Client: What are the starting sequences?

Consultant: The target is a four-helix bundle copper-binding protein from an unclassified Bdellovibrio: MIPNPSQDSDTAKAIKACFSCSRTCLETLQYCLHQKVSKFTGKQLAILQFCADSCQTSAGMMMADISIHHQSCELTFELCTRCAEECERYQDDTVMSRCADECRRCADICRAMAGMTVQISGNGGREATKPARP

The binder is a nanobody, numbered sequentially along its chain: EVQLLESGGGLVQPGGSLRLSCAASGRTIRDYAMAWFRQAPGKERELVSEIFYSGYIIYADSVKGRFTISRDNSKNTLYLQMNSLKPEDTAVYYCNAERYGYGRWSDYWGQGTLVTVSS

Here is the predicted structure of the unmutated complex.
Amino acid sequence: MIPNPSQDSDTAKAIKACFSCSRTCLETLQYCLHQKVSKFTGKQLAILQFCADSCQTSAGMMMADISIHHQSCELTFELCTRCAEECERYQDDTVMSRCADECRRCADICRAMAGMTVQISGNGGREATKPARP
Amino acid sequence: EVQLLESGGGLVQPGGSLRLSCAASGRTIRDYAMAWFRQAPGKERELVSEIFYSGYIIYADSVKGRFTISRDNSKNTLYLQMNSLKPEDTAVYYCNAERYGYGRWSDYWGQGTLVTVSS
């Protein structure tokens, strides 16, 4: 039997989400750069680029079944979360809102692929100090 | 601050069903990743299922096809429908609400509800 080129169903969804998010971040970056009156900071533009780069790296690692893809997904989760937070500052801008939604979806999936969850110690409403790993 | 209260646990025969509820107060659950964990006697607490902020869902392999996680944002309640229960599903089940933002994790746990699957 010829193996499915994607790993399992969850991994295939993660790869697709990462590529979709990368594309959206790059399109959003171009949208931001073409505004006549700049309302975006250099840091906001940089996070869009780095989020896109990280998504591509994580997707590639998952496709290759490289053992360190859990670690790359942790970074992608962080960058997608920060990218979403920056885009959400522009609530009335539908381009920015769409980017935020894509980044939130990608962050959720990367978190799942990285096995990130709260430490089992049960902090009882306090901040977690380290994500749990599978 | 989010407060979580589980209910719906009890004694059930193998093959039976139970529905767990986790009522949240203080904040809306729509802003959190919501999860069920369980802890069997003498074992470490383990993830059963999680529904993320975006609606993405994962299940532990041992419960796939038998358990269904869901949430009702209007009632601020998380559910776990457990079908085809087996003795190895016996555990205290905990509700968890979790959020990451601005470099920090925040999480809240319920007190747990006991599920016993026995003849």

Client: Where does it sit?

Consultant: Across a helical face running from the target's Phe77 to Glu85 and Asp101 to Ala112, and the following loop, which includes Val118 and Ile120. All structures and binding effects here are computed from modelled interfaces, not measured. Each candidate is compared with the parent, the best design so far.

Client: What does Tyr56Arg + Gly101Val do?

Consultant: It is predicted to diminish binding. The binder's Tyr56, in CDR2, rests on the target's Ile109 and Ala112, while Gly101, in CDR3, grazes Glu85. The candidate has no reliable placement, but a charge may suit that nonpolar patch poorly.

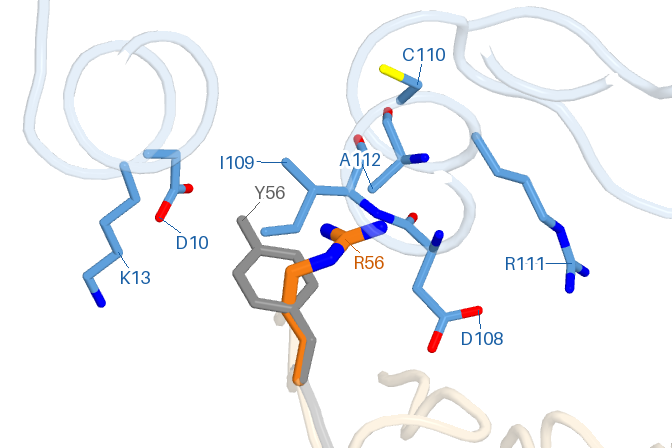
Tyr56Arg overlaid on the parent's pose near Ile109 and Ala112, with the old side chain gray, the new one orange and target residues blue. The close-ups each come from a single predicted structure, whose polar contacts are dashed; the text follows the consensus of the predictions, so the two can differ.

Client: And Ser54Tyr + Glu98Phe + Tyr102Lys?

Consultant: Expect a weaker binder, with an uncertain pose. In the parent, Ser54 hydrogen-bonds to the target's Asp108, Glu98 pairs with its Arg111, and Tyr102 lies against its Glu85. Any of the changes could be responsible.

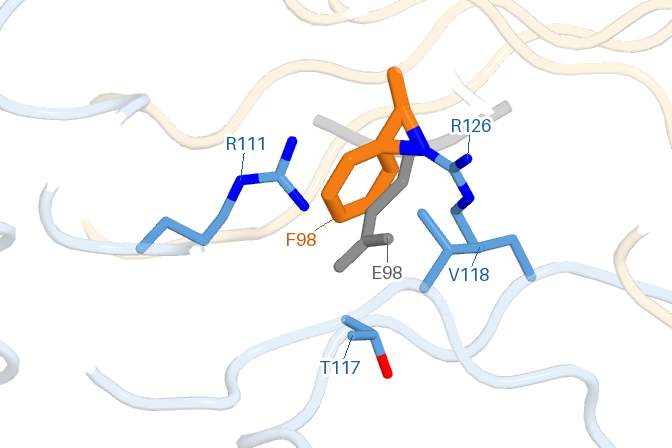
Glu98Phe with the target's Arg111 and Val118.

Client: How about Tyr56Leu + Ile58Thr?

Consultant: This is less likely to bind, by the model, which cannot place it confidently. Both CDR2 side chains shrink, perhaps leaving the target's Ile109 and Ala112 less covered.

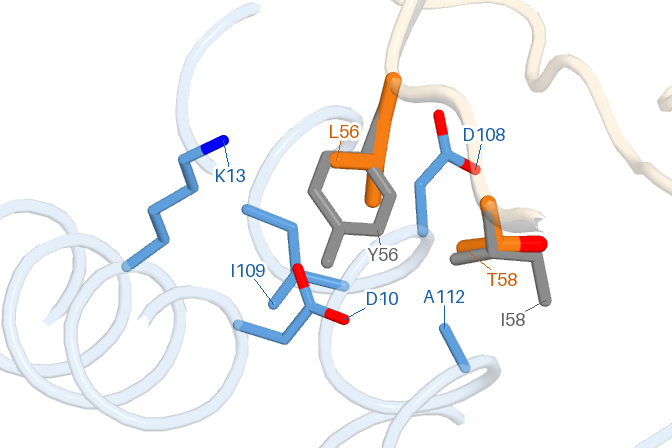
Tyr56Leu + Ile58Thr overlaid on the parent's pose near the target's Ile109 and Ala112.

Client: Phe52Lys + Trp105Leu?

Consultant: The pair is predicted to be damaging, and no dependable pose emerges. It removes two rings flanking the target's Arg111: Phe52, which also meets Asp108 and Ala112, and Trp105, which reaches Phe77 and Pro131. Lysine might also be repelled by that arginine.

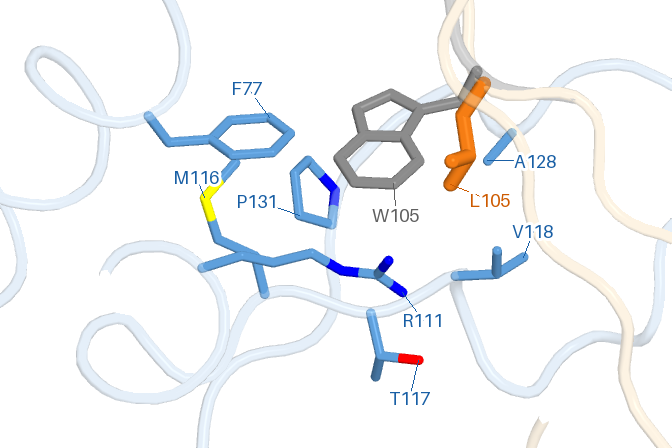
Trp105Leu overlaid on the parent's pose near the target's Phe77, Arg111 and Pro131.

Client: What about Tyr53Lys + Tyr56Phe + Tyr100Ile?

Consultant: Predicted binding falls, and the placement is unresolved. Lysine replaces a ring beside the target's Arg104, risking repulsion. Isoleucine cannot reproduce Tyr100's hydrogen bond to the target's Glu78, and position 56 loses its hydroxyl.

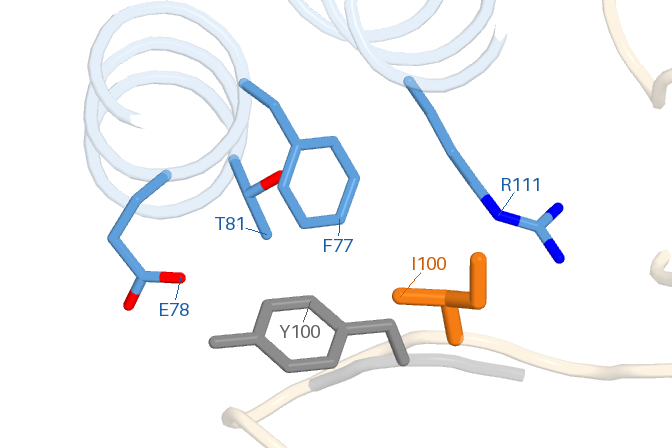
Tyr100Ile with the target's Phe77, Glu78 and Thr81.

Client: Glu98Thr + Tyr100Met + Tyr108Arg?

Consultant: That is expected to be a weaker binder, again without a trustworthy pose. The new side chains cannot keep the salt bridge to the target's Arg111 or the hydrogen bond to its Glu78. The binder's Tyr108 has no steady contact to lose.

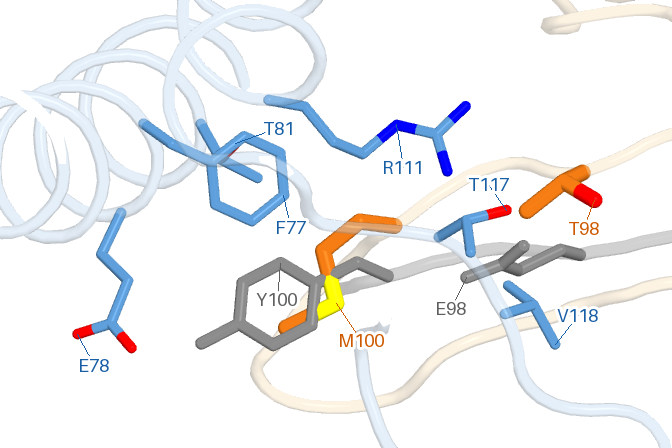
Tyr100Met + Glu98Thr with the target's Phe77, Glu78, Arg111 and Val118.

Client: Tyr100Trp + Gly103Tyr?

Consultant: These are predicted to diminish binding. No pose is convincing, so I can only infer that tryptophan fits the target's Phe77, Glu78 and Thr81 less well, or that replacing Gly103, which makes no steady contact, constrains CDR3.

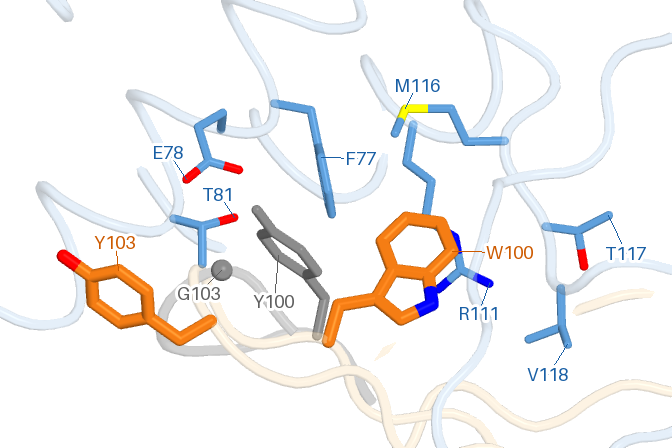
Tyr100Trp + Gly103Tyr overlaid on the parent's pose near the target's Phe77, Glu78 and Thr81.

Client: Ser54Met + Asp107Asn?

Consultant: This is predicted to boost binding and becomes the parent. Met54 gives up serine's side-chain hydrogen bond to the target's Asp108 but keeps the backbone one, and spreads across Asp101, Arg104, Arg105 and Asp108. Those charged residues have carbon stems that a flexible, nonpolar chain can cover. Asn107 loses touch with the target's Val118, and Tyr56 gains a hydrogen bond to its Asp10, so the credit is uncertain.

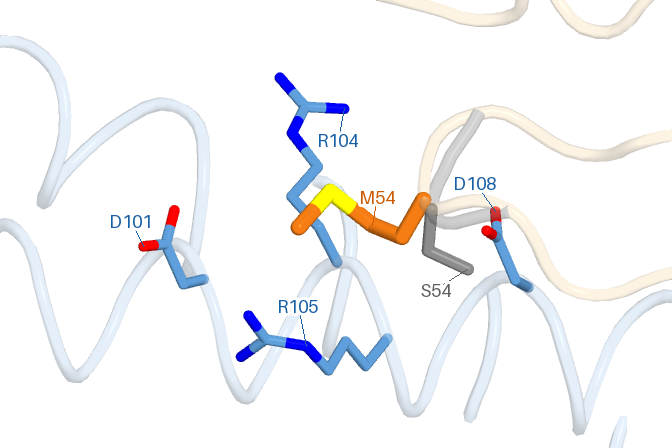
Ser54Met with the target's Asp101, Arg104, Arg105 and Asp108.

Client: Met54Tyr + Trp105Ile?

Consultant: The model makes this less likely to bind. Tyr54 adds a hydrogen bond to the target's Asp101, but Ile105 trades Arg111 for Val118 and the pose shifts. The binder's Glu50 switches from Arg111 to Lys130, and Tyr100 loses Glu78. Those losses seem to outweigh the gains.

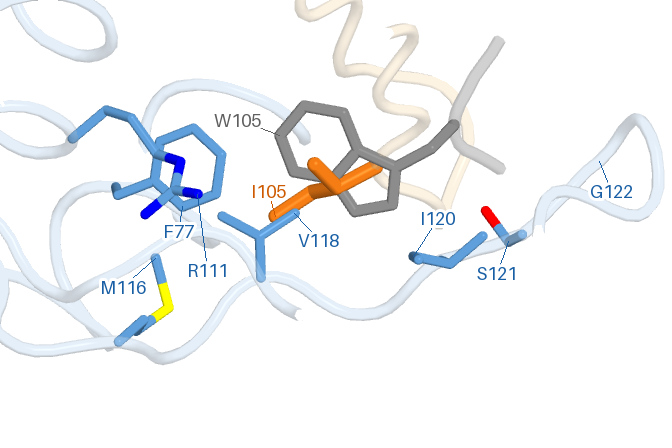
Trp105Ile with the target's Phe77, Arg111 and Val118.

Client: Glu50Tyr + Phe52Ile + Trp105Thr?

Consultant: This is predicted to be severely damaging, with no credible pose. All three original residues engage the target's Arg111, so it probably loses a charge partner and two aromatic neighbours together.

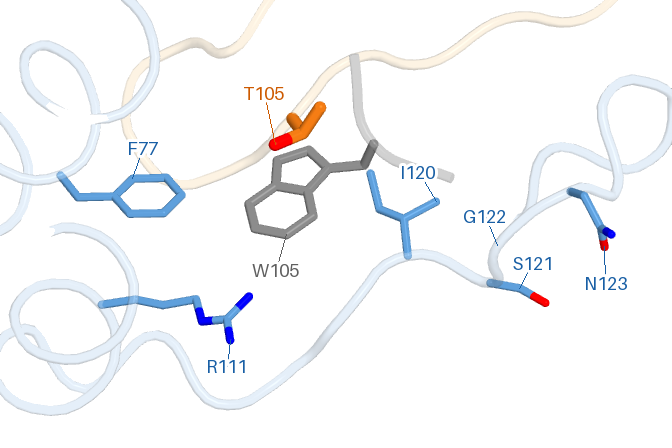
Trp105Thr with the target's Phe77 and Arg111.

Client: Tyr53Pro + Glu98Leu + Gly101Ser?

Consultant: This is expected to be a much stronger binder, and it is the new parent. Leu98 exchanges a salt bridge with the target's Arg111 for nonpolar contact with Val118, while Glu50 remains to pair with the arginine. Pro53 loses contact with Arg104 and the backbone hydrogen bond to Asp108, though it may stiffen CDR2. Ser101, like the glycine, only brushes Glu85. No change is isolated, but leucine plausibly suits this oily corner.

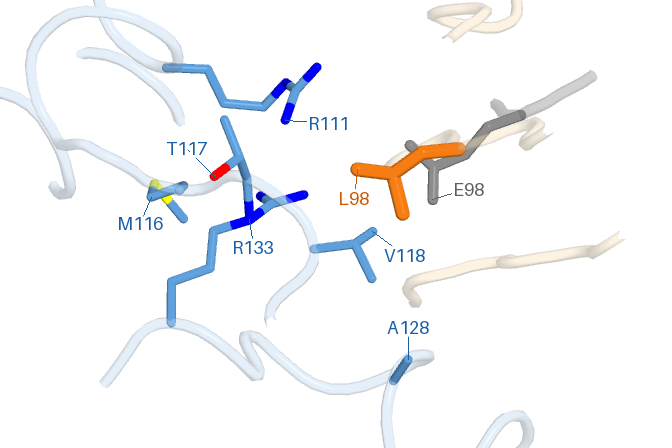
Glu98Leu with the target's Arg111, Met116 and Val118.

Client: Asp31Pro + Tyr102Phe?

Consultant: The pair is predicted to be advantageous, and both are carried forward. The contacts don't explain why. Position 31, in CDR1, has no steady partner before or after, and Phe102 keeps tyrosine's packing and backbone hydrogen bond with the target's Glu85.

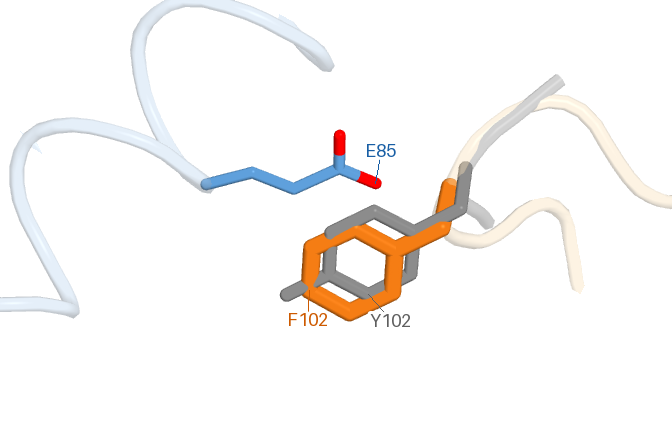
Tyr102Phe with the target's Glu85.

Client: Met54Gly + Gly55Arg + Trp105Met?

Consultant: Predicted binding drops sharply, and the model finds no settled position. Glycine removes Met54's side chain, and arginine adds bulk beside the target's Asp108. Methionine probably cannot match Trp105, which in this parent spans the target's Phe77, Arg111, Met116, Thr129, Lys130 and Pro131.

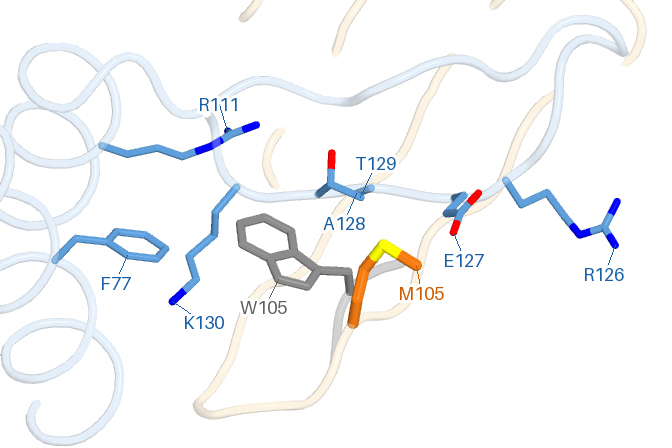
Trp105Met with the target's Phe77, Arg111, Thr129 and Lys130.

Client: Tyr100Gln + Ser106Tyr?

Consultant: These are predicted to be tolerated, with no clear gain, so the parent stays. Gln100 packs less widely than tyrosine but still touches the target's Phe77 and hydrogen-bonds to Glu78, suggesting that a well-placed donor matters more than a ring. Position 106 loses only a glancing contact with Ala128.

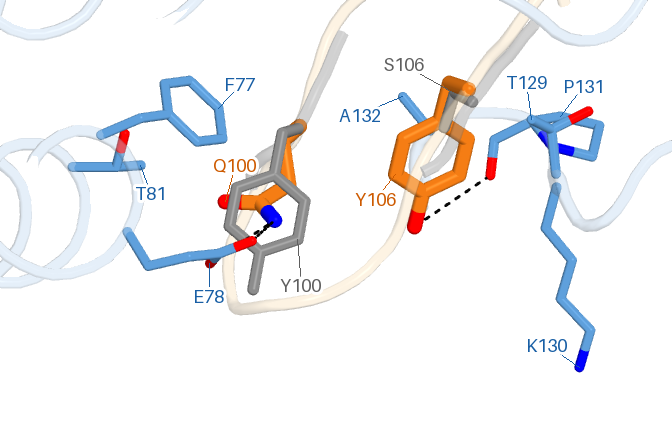
Tyr100Gln + Ser106Tyr with the target's Phe77, Glu78 and Thr81.

Client: Ile58Leu + Leu98Phe + Tyr108Phe?

Consultant: This is expected to be a weaker binder, although Leu58 settles against the target's Ala112 and Trp105 gains Ala128. Phe98 keeps Val118 but swaps Pro131 for Arg111, so a ring may fit less well than leucine. Position 108 still has no steady contact.

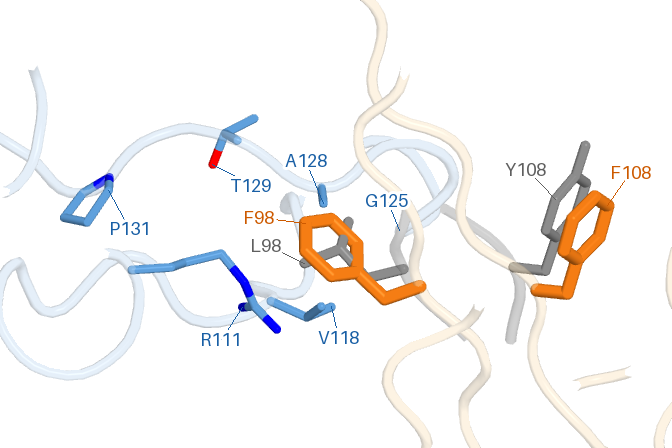
Leu98Phe + Tyr108Phe with the target's Arg111, Val118 and Pro131.

Client: Met54Ser + Leu98Glu + Asn107Asp?

Consultant: Restoring those starting residues is predicted to diminish binding greatly. The serine's hydrogen bond to Asp108 and the glutamate's salt bridge to Arg111 return. However, position 54 loses the target's Asp101 and Arg104, position 98 loses Pro131, and the binder's Trp109 leaves Val118. The hydrogen bond Asn107 makes to Thr129 in this parent also goes. Together, the three replaced residues appear to matter considerably.

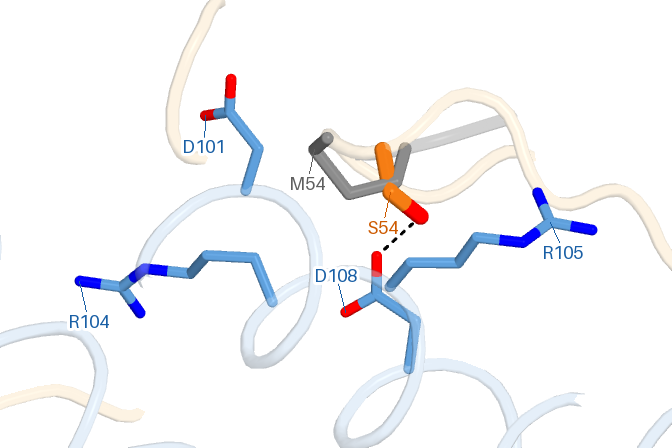
Met54Ser with the target's Asp101, Arg104, Arg105 and Asp108.

Client: Met54Leu + Asn96Tyr + Asn107Ile?

Consultant: By the model, it is less likely to bind. Leu54 retains only the target's Arg104 and Arg105, losing the backbone hydrogen bond to Asp108. Tyr96 reaches Thr117 and Ser121, and Ile107 exchanges Thr129 for Ile120. The pose shifts, parting Leu98 from Val118 and Pro131, and the binder's Arg45 from Ile120. The new contacts seem to displace better ones.

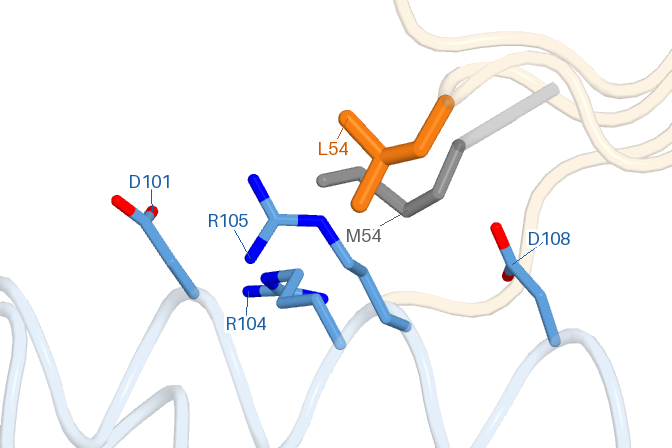
Met54Leu with the target's Asp101, Arg104, Arg105 and Asp108.

Client: Which design comes out best?

Consultant: The one carrying Asp31Pro + Tyr53Pro + Ser54Met + Glu98Leu + Gly101Ser + Tyr102Phe + Asp107Asn. It has a confidently modelled interface and is expected to be a much stronger binder than the start: EVQLLESGGGLVQPGGSLRLSCAASGRTIRPYAMAWFRQAPGKERELVSEIFPMGYIIYADSVKGRFTISRDNSKNTLYLQMNSLKPEDTAVYYCNALRYSFGRWSNYWGQGTLVTVSS

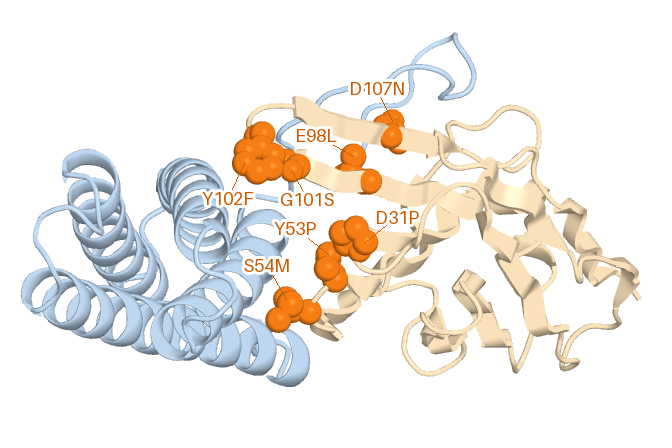
The final complex, with the target pale blue, the binder pale orange and side chains that differ from the start as orange spheres.

Client: So what does this target want?

Consultant: The predictions favor surrounding its Arg111 with an acid at binder position 50 and aromatics at 52 and 105. They favor flexible methionine at 54 across the charged helix, tyrosine at 56 over Ile109 and Ala112, a donor such as tyrosine or glutamine at 100 for Glu78, and a backbone hydrogen bond from 102 to Glu85. The target's loop suits leucine at 98 and asparagine at 107, with framework residues Phe37, Arg45 and Trp109 covering Val118 and Ile120.

The changes come in groups, so individual roles are inferred. Still, the predictions argue against shrinking Trp105, putting positive charges into CDR2, or adding contacts at the cost of shifting the pose.